Scientist: Which surface of the target, an Enterococcus DUF1349 domain-containing protein, does this 82-residue minibinder cover?

The target sequence is: MTIIDKRLFDWLTESSCVVKENELQMEATKKSDYFIHPETGESSLNAPFLYTTISGDFTIRAKVTPQFKEIYDACGLLIYDRASLWGKLCFEYTDMGVNAVVSVITDKASDDANGQSLVSDNVWLQISRKGQLFSMHYSLDGKVFRMVRYFSLPCNEEIKVGFLAQSPLGDGGSPLFQNIFLVNEPLTDMRRGE

The starting design is: DPFDFSPDSYLMMLISLLINRFYRLQRKAAKEGKSAASKEKAKENKKESLEMVEEFRAMAKELGNKKALKILEELEAKIRAA

Predicted starting complex, target first:
Amino acid sequence: MTIIDKRLFDWLTESSCVVKENELQMEATKKSDYFIHPETGESSLNAPFLYTTISGDFTIRAKVTPQFKEIYDACGLLIYDRASLWGKLCFEYTDMGVNAVVSVITDKASDDANGQSLVSDNVWLQISRKGQLFSMHYSLDGKVFRMVRYFSLPCNEEIKVGFLAQSPLGDGGSPLFQNIFLVNEPLTDMRRGE
Amino acid sequence: DPFDFSPDSYLMMLISLLINRFYRLQRKAAKEGKSAASKEKAKENKKESLEMVEEFRAMAKELGNKKALKILEELEAKIRAA
Repeated sequence: MTIIDKRLFDWLTESSCVVKENELQMEATKKSDYFIHPETGESSLNAPFLYTTISGDFTIRAKVTPQFKEIYDACGLLIYDRASLWGKLCFEYTDMGVNAVVSVITDKASDDANGQSLVSDNVWLQISRKGQLFSMHYSLDGKVFRMVRYFSLPCNEEIKVGFLAQSPLGDGGSPLFQNIFLVNEPLTDMRRGE
Repeated sequence: DPFDFSPDSYLMMLISLLINRFYRLQRKAAKEGKSAASKEKAKENKKESLEMVEEFRAMAKELGNKKALKILEELEAKIRAA
């Protein structure tokens, strides 16, 4: 049984994918990103995004394996209300030469944060919504989650939630998402990630 | 644990996604007015939604999930009445 039913998911920017049981292998396209430059307003909103539309509260979680080739290659989770209002949580090969949990919160301009660097080639990522509040977490074992961000966004009741793959300076890649979990409930403790 | 991976949890998620999709597409068709095109979109949405209800009902029966069966029965009635 798989949560990714093609009748219930859509592409905002189309790419190809393979779905097997509880795994999604998704193609990142070349020169693709989600970022609105805070100084200039220049935007890239062309990274492949496979989403479902959810009304109300939710929690989405997946183990992600980006298979990095170039700096800024990343994959992760995206919450998206509109082009000017969204949140990205990804595992990224950063310009600091390390792989890190990176989050970008956009309300007209992007608020970019390089988070915890990791030696692993994969990480669990999690986003939860409770009203207008959101939390972002990562985990090394799928059990103990550590907070990346706790924030509000003035989203509509109904938003797009799903999977993002990017290769901003590269020629693409085939990141893997596993152990996909999505429920219409917030976390019991939005800060602890539980 | 609501985040445990189980067939029942996945079925409940699929049903929730179907409910969201059905009402979203009905609202979208209604915003396009009462044209023949908007009526055809609403009809197509009902047909596709009922097909998914039947598939999810089979899954619920196989799992013995009485809560899912009740939700699907109520959803089907609402879809047919829409």

Colleague: It covers the target's N-terminal loop and short helix, along with neighbouring strands. The binder's first helix lies across a hydrophobic patch that includes target Ile3, Leu8, Phe9 and Leu182, while its second helix meets target Arg7. All structures and outcomes here are computed predictions, not measurements, with binding judged by a model's score for the interface.

Scientist: Taking the starting design as the reference, what do Y10R, E48I and F56Y do?

Colleague: That variant is a better predicted binder and becomes the reference. In the second helix, Ile48 rests against target Arg7, where glutamate had no lasting contact, and Tyr56 adds a hydrogen bond to target Asp5. In the first helix, Arg10 largely gives up tyrosine's contacts with target Met1, Ile3 and Asn22. The gains may outweigh that loss, but no edit is isolated.

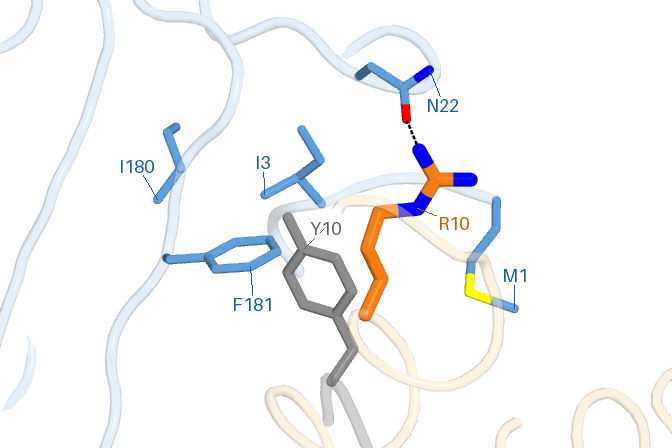
Y10R is shown near target Met1, Ile3 and Asn22, with the old side chain gray, the new one orange and target residues blue. In every panel, a dashed line is a polar contact in that particular model; some don't hold up in repeat predictions, and the text doesn't count them.

Scientist: What about R21M, R24Q and I48L?

Colleague: The result is far inferior by the score. Binder Met21 still touches target Leu8, and Leu48 still meets target Arg7, but Gln24 keeps target Thr53 while losing Glu158. Removing two positive charges near acidic target residues may contribute.

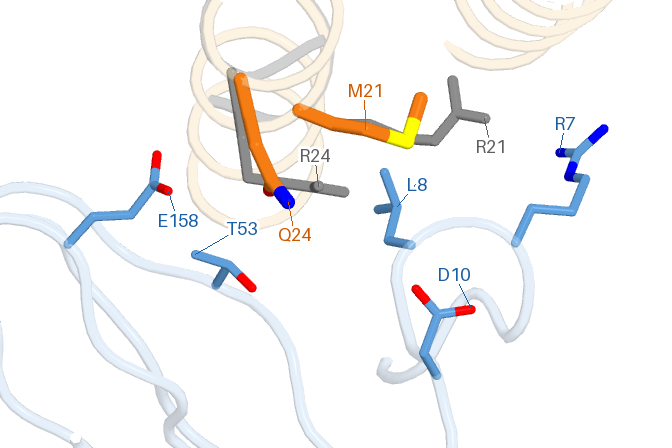
R24Q and R21M are shown beside target Leu8, Asp10, Thr53 and Glu158.

Scientist: And M13E, L18Y and R24Y, all in the first helix?

Colleague: They make a poorer predicted binder. Glu13 trades methionine's packing against target Ile3, Phe181 and Leu182 for Val183 alone, and a carboxylate probably suits that hydrophobic surface badly. Tyr18 retains target Leu8, while Tyr24 loses target Glu158. New polar contacts from binder Asn20 and Arg21 apparently do not compensate.

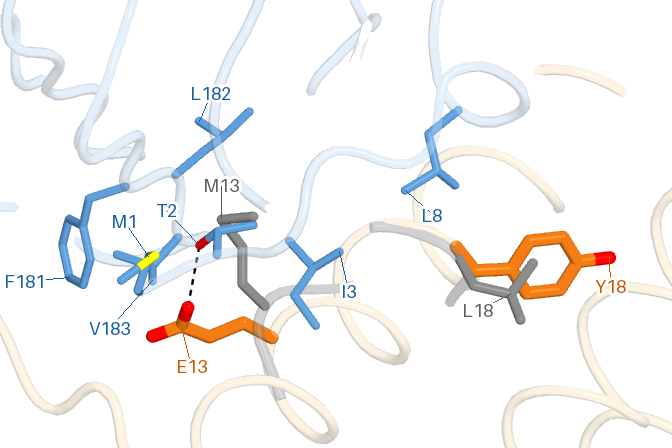
M13E and L18Y are shown with target Ile3, Leu8, Phe181, Leu182 and Val183.

Scientist: How does the variant with M13W, M52A and Y56H fare?

Colleague: It is a much poorer predicted binder, and the model cannot place it reliably, so its contacts are unknown. Tryptophan might crowd the site of binder Met13, and alanine would hardly replace binder Met52 against target Arg7 and Leu8, but both ideas are conjecture.

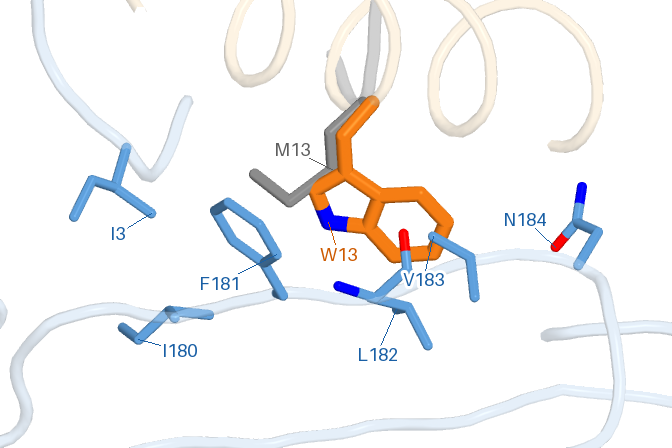
M13W is overlaid on the reference's pose, near target Ile3, Phe181 and Leu182.

Scientist: What does R24H do alone?

Colleague: It is superior by the score and joins the reference. Like arginine, binder His24 lies against target Thr53 and Glu158, but it also hydrogen-bonds to that glutamate. The compact ring plausibly holds a donor at a more suitable distance than the long, flexible arginine. Binder Asn20 also gains a hydrogen bond to target Asn184.

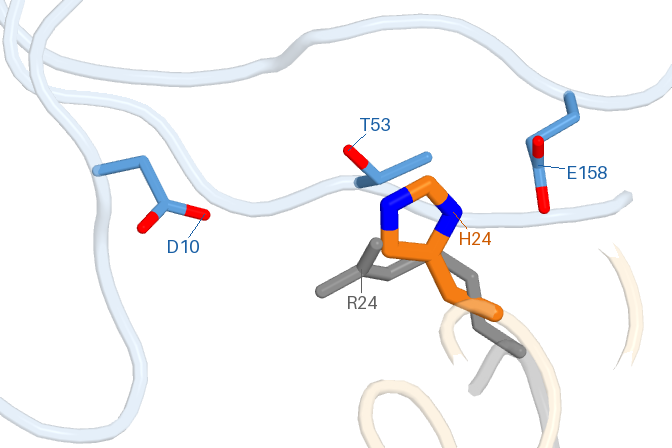
R24H is shown with target Asp10, Thr53 and Glu158.

Scientist: And L17H?

Colleague: This is a far poorer predicted binder. Leu17, in the first helix, nestles among target Leu8, Phe9 and Leu182. Histidine keeps Leu182 and hydrogen-bonds to its backbone, but loses the other two. A polar bond seems a poor exchange for hydrophobic packing here.

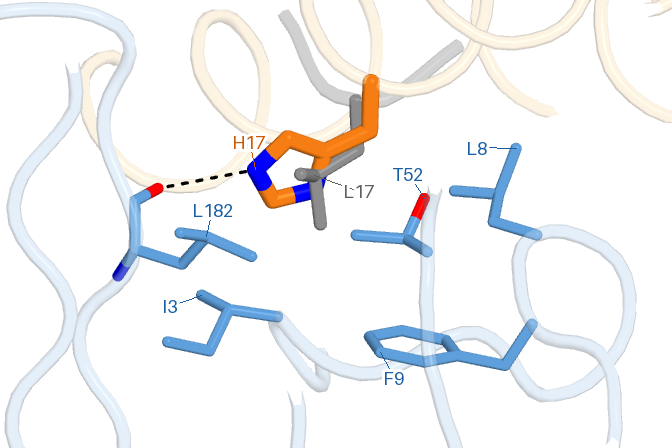
L17H is shown among target Leu8, Phe9 and Leu182.

Scientist: What comes of F3Y, R21K and Y56I?

Colleague: The variant is about level by the score, so the reference stays. In the binder's opening loop, Tyr3 keeps target Arg61 and exchanges its other partners for Phe181. Lys21 preserves the salt bridge to target Asp10 but loses the hydrogen bond to target Arg7's backbone. Ile56 swaps the bond to target Asp5 for packing against Met1. These changes may be minor individually or may cancel.

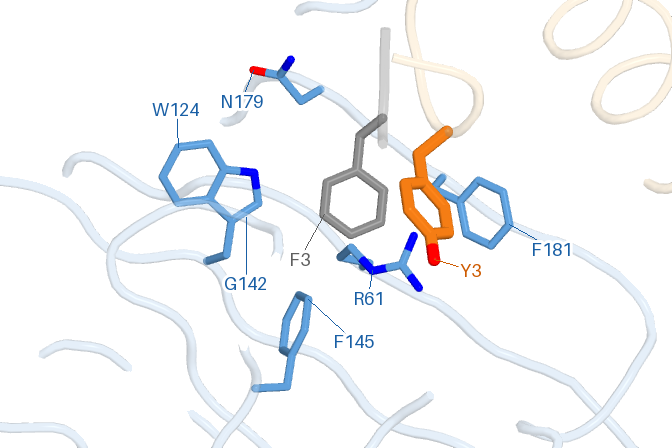
F3Y is shown near target Arg61, Trp124, Phe145 and Phe181.

Scientist: How about F5E with K31R?

Colleague: The pair gives a better predicted binder, and both edits enter the reference. Neither old residue had a steady partner. Now Glu5, in the loop, hydrogen-bonds to the side chain and backbone of target Asn179, while Arg31, in the first helix, forms a salt bridge with target Glu158. Either could help by extending the interface.

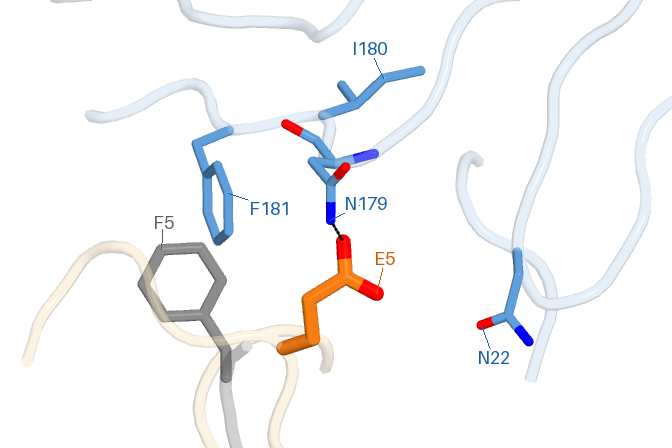
F5E is shown beside target Asn179 and Phe181.

Scientist: What happens with R10K and Y56R?

Colleague: That variant is inferior by the score. Binder Lys10 still bonds to target Met1's backbone and makes a salt bridge with Glu21. Binder Arg56, however, loses the hydrogen bond to target Asp5 and brings positive charge close to target Arg7. Repulsion is a plausible cause, though the edits are not separated.

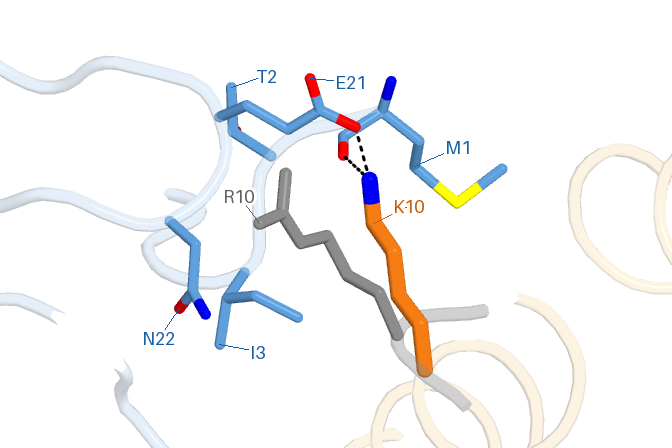
R10K is shown with target Met1, Ile3 and Glu21.

Scientist: And R21F with R27Q?

Colleague: They yield a poorer predicted binder. Phe21 still leans on target Leu8 but cannot reproduce arginine's salt bridge to Asp10 or its hydrogen bond to Arg7's backbone. Further along the first helix, Gln27 gives up a salt bridge and only grazes target Glu158. This acidic region appears to favor positive partners.

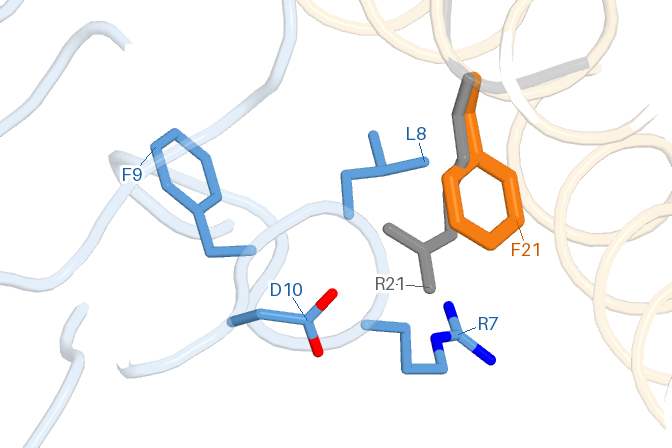
R21F is shown next to target Arg7, Leu8 and Asp10.

Scientist: What do M13Q, L14V and L17A do together?

Colleague: By the score, the variant is far inferior. Binder Gln13 still packs and adds a hydrogen bond to target Leu182's backbone, while Val14 shifts from target Met1 and Ile4 to Ile3. Ala17 scarcely reaches target Leu8 and loses Phe9 and Leu182. Thinning the helix's hydrophobic face probably accounts for the drop.

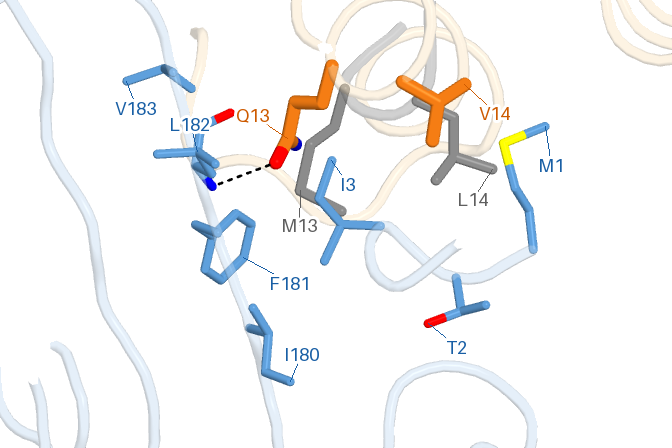
M13Q and L14V are shown against target Met1, Ile3, Phe181 and Leu182.

Scientist: What about N20S?

Colleague: It is a comparable predicted binder, and the reference keeps asparagine. Both side chains hydrogen-bond from the first helix to target Asn184, so serine's hydroxyl seems able to stand in for the amide.

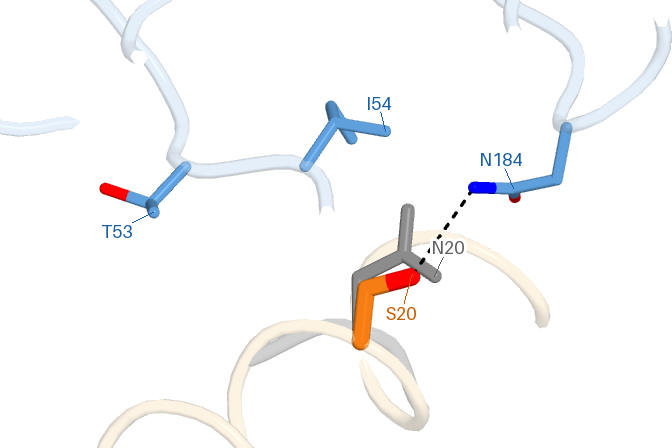
N20S is shown with target Thr53, Ile54 and Asn184.

Scientist: And E5L, I48E and M52L?

Colleague: The score hardly moves, so none is adopted. Binder Leu5 replaces the bonds to target Asn179 with packing against Phe181, while binder Asp1 picks up Asn179. Glu48 loses hold of target Arg7, and Leu52 keeps that arginine but loses target Leu8. Compensation in the loop may explain the tolerance.

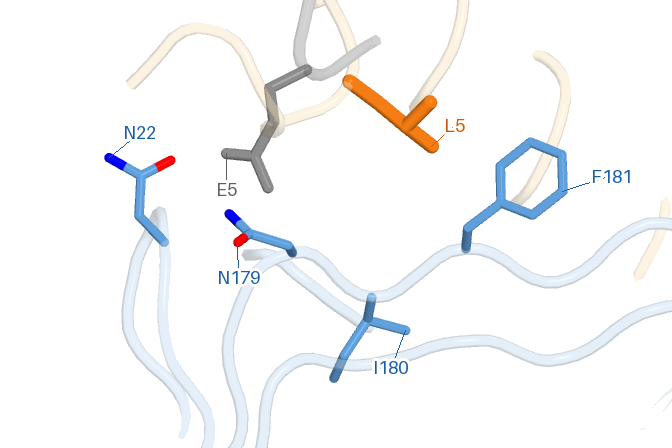
E5L is shown near target Asn179 and Phe181.

Scientist: How do L17A and E51L fare?

Colleague: They produce a much poorer predicted binder. Alanine is again too short to fill the space among target Leu8, Phe9 and Leu182. Binder Glu51, in the second helix, only brushed target Arg7, and Leu51 has no stable contact. That makes L17A the likelier cause, consistent with L17H, although E51L may contribute.

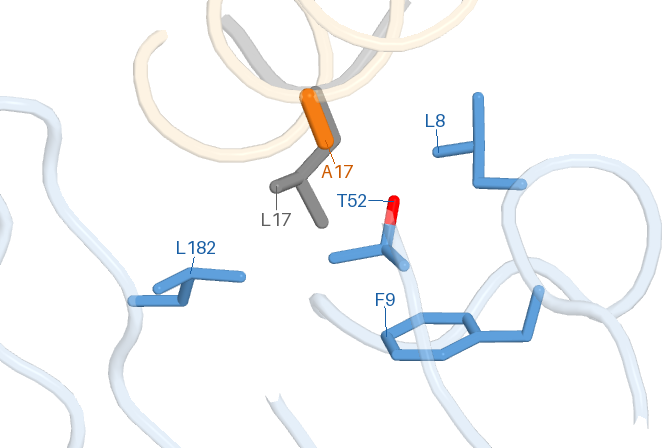
L17A is shown among target Leu8, Phe9, Thr52 and Leu182.

Scientist: What does R31H do?

Colleague: It is roughly equal by the score, and Arg31 stays in the reference. Histidine loses the salt bridge to target Glu158 without finding another partner. That bridge seems dispensable, perhaps because binder His24 and Arg27 already engage the same glutamate.

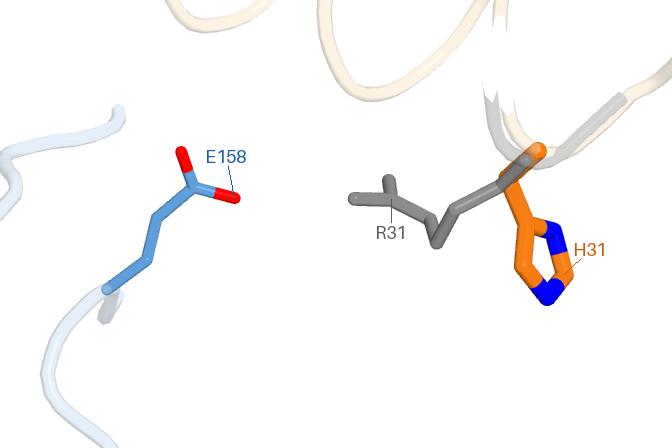
R31H is shown with target Glu158.

Scientist: And H24R?

Colleague: Restoring arginine gives a far poorer predicted binder. It still lies against target Thr53 and Glu158, but the hydrogen bond disappears, as does binder Arg21's salt bridge to target Asp10. Together with R24H, this suggests that geometry matters more than positive charge at this position.

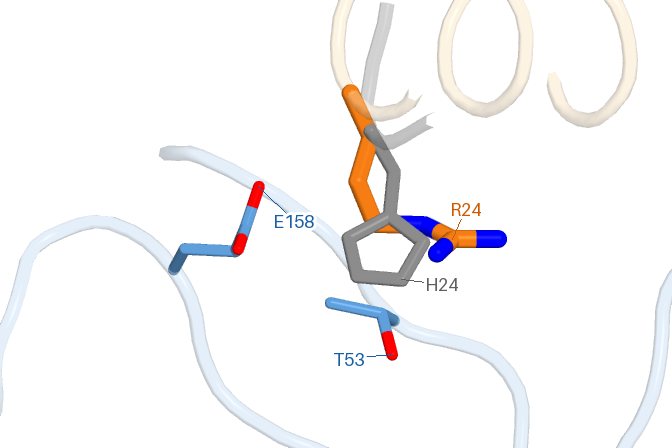
H24R is shown beside target Thr53 and Glu158.

Scientist: What about S16N?

Colleague: The variant is neither superior nor inferior to any clear degree, so the reference stands. Either residue only skims target Asn184 from the first helix, and the longer amide makes no new bond.

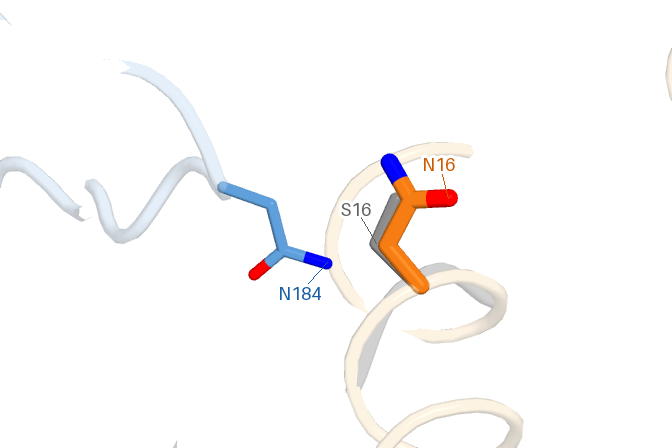
S16N is shown near target Asn184.

Scientist: Which design is best overall?

Colleague: The reference carrying F5E, Y10R, R24H, K31R, E48I and F56Y. It is a far better predicted binder than the start, and its interface is modelled with confidence.

Its sequence is: DPFDESPDSRLMMLISLLINRFYHLQRKAAREGKSAASKEKAKENKKISLEMVEEYRAMAKELGNKKALKILEELEAKIRAA

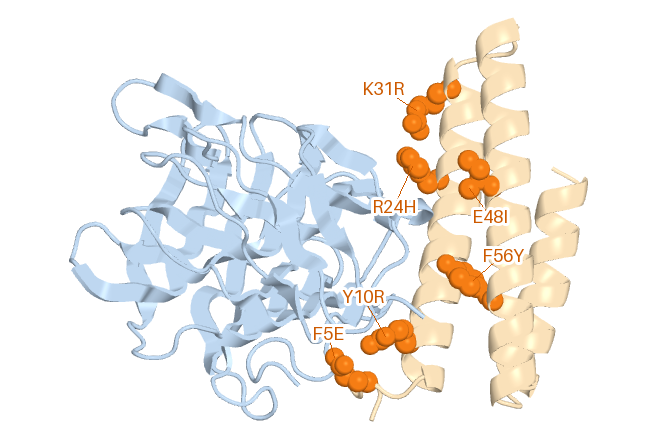
The final complex is shown with the target pale blue, the binder pale orange and side chains that differ from the start as orange spheres.

Scientist: So what does this target want from a binder?

Colleague: The predictions favor a hydrophobic helix face bordered by well-placed polar groups. The clearest preferences are leucine at binder position 17, against target Leu8, Phe9 and Leu182, and histidine at 24, hydrogen-bonded to target Glu158. Combined edits suggest, less firmly, methionine at 13 against target Phe181 and Leu182, and arginine or lysine at 21 beside target Asp10.

Binder Glu5, Arg31, Ile48 and Tyr56 add contacts in improved variants, yet each is also replaced in a variant with little predicted cost, and position 20 accepts asparagine or serine. The predictions disfavor a small or polar residue at 17 and arginine at 24. More tentatively, they argue against charge or great bulk at 13, a nonpolar residue at 21, and positive charge at 56 beside target Arg7.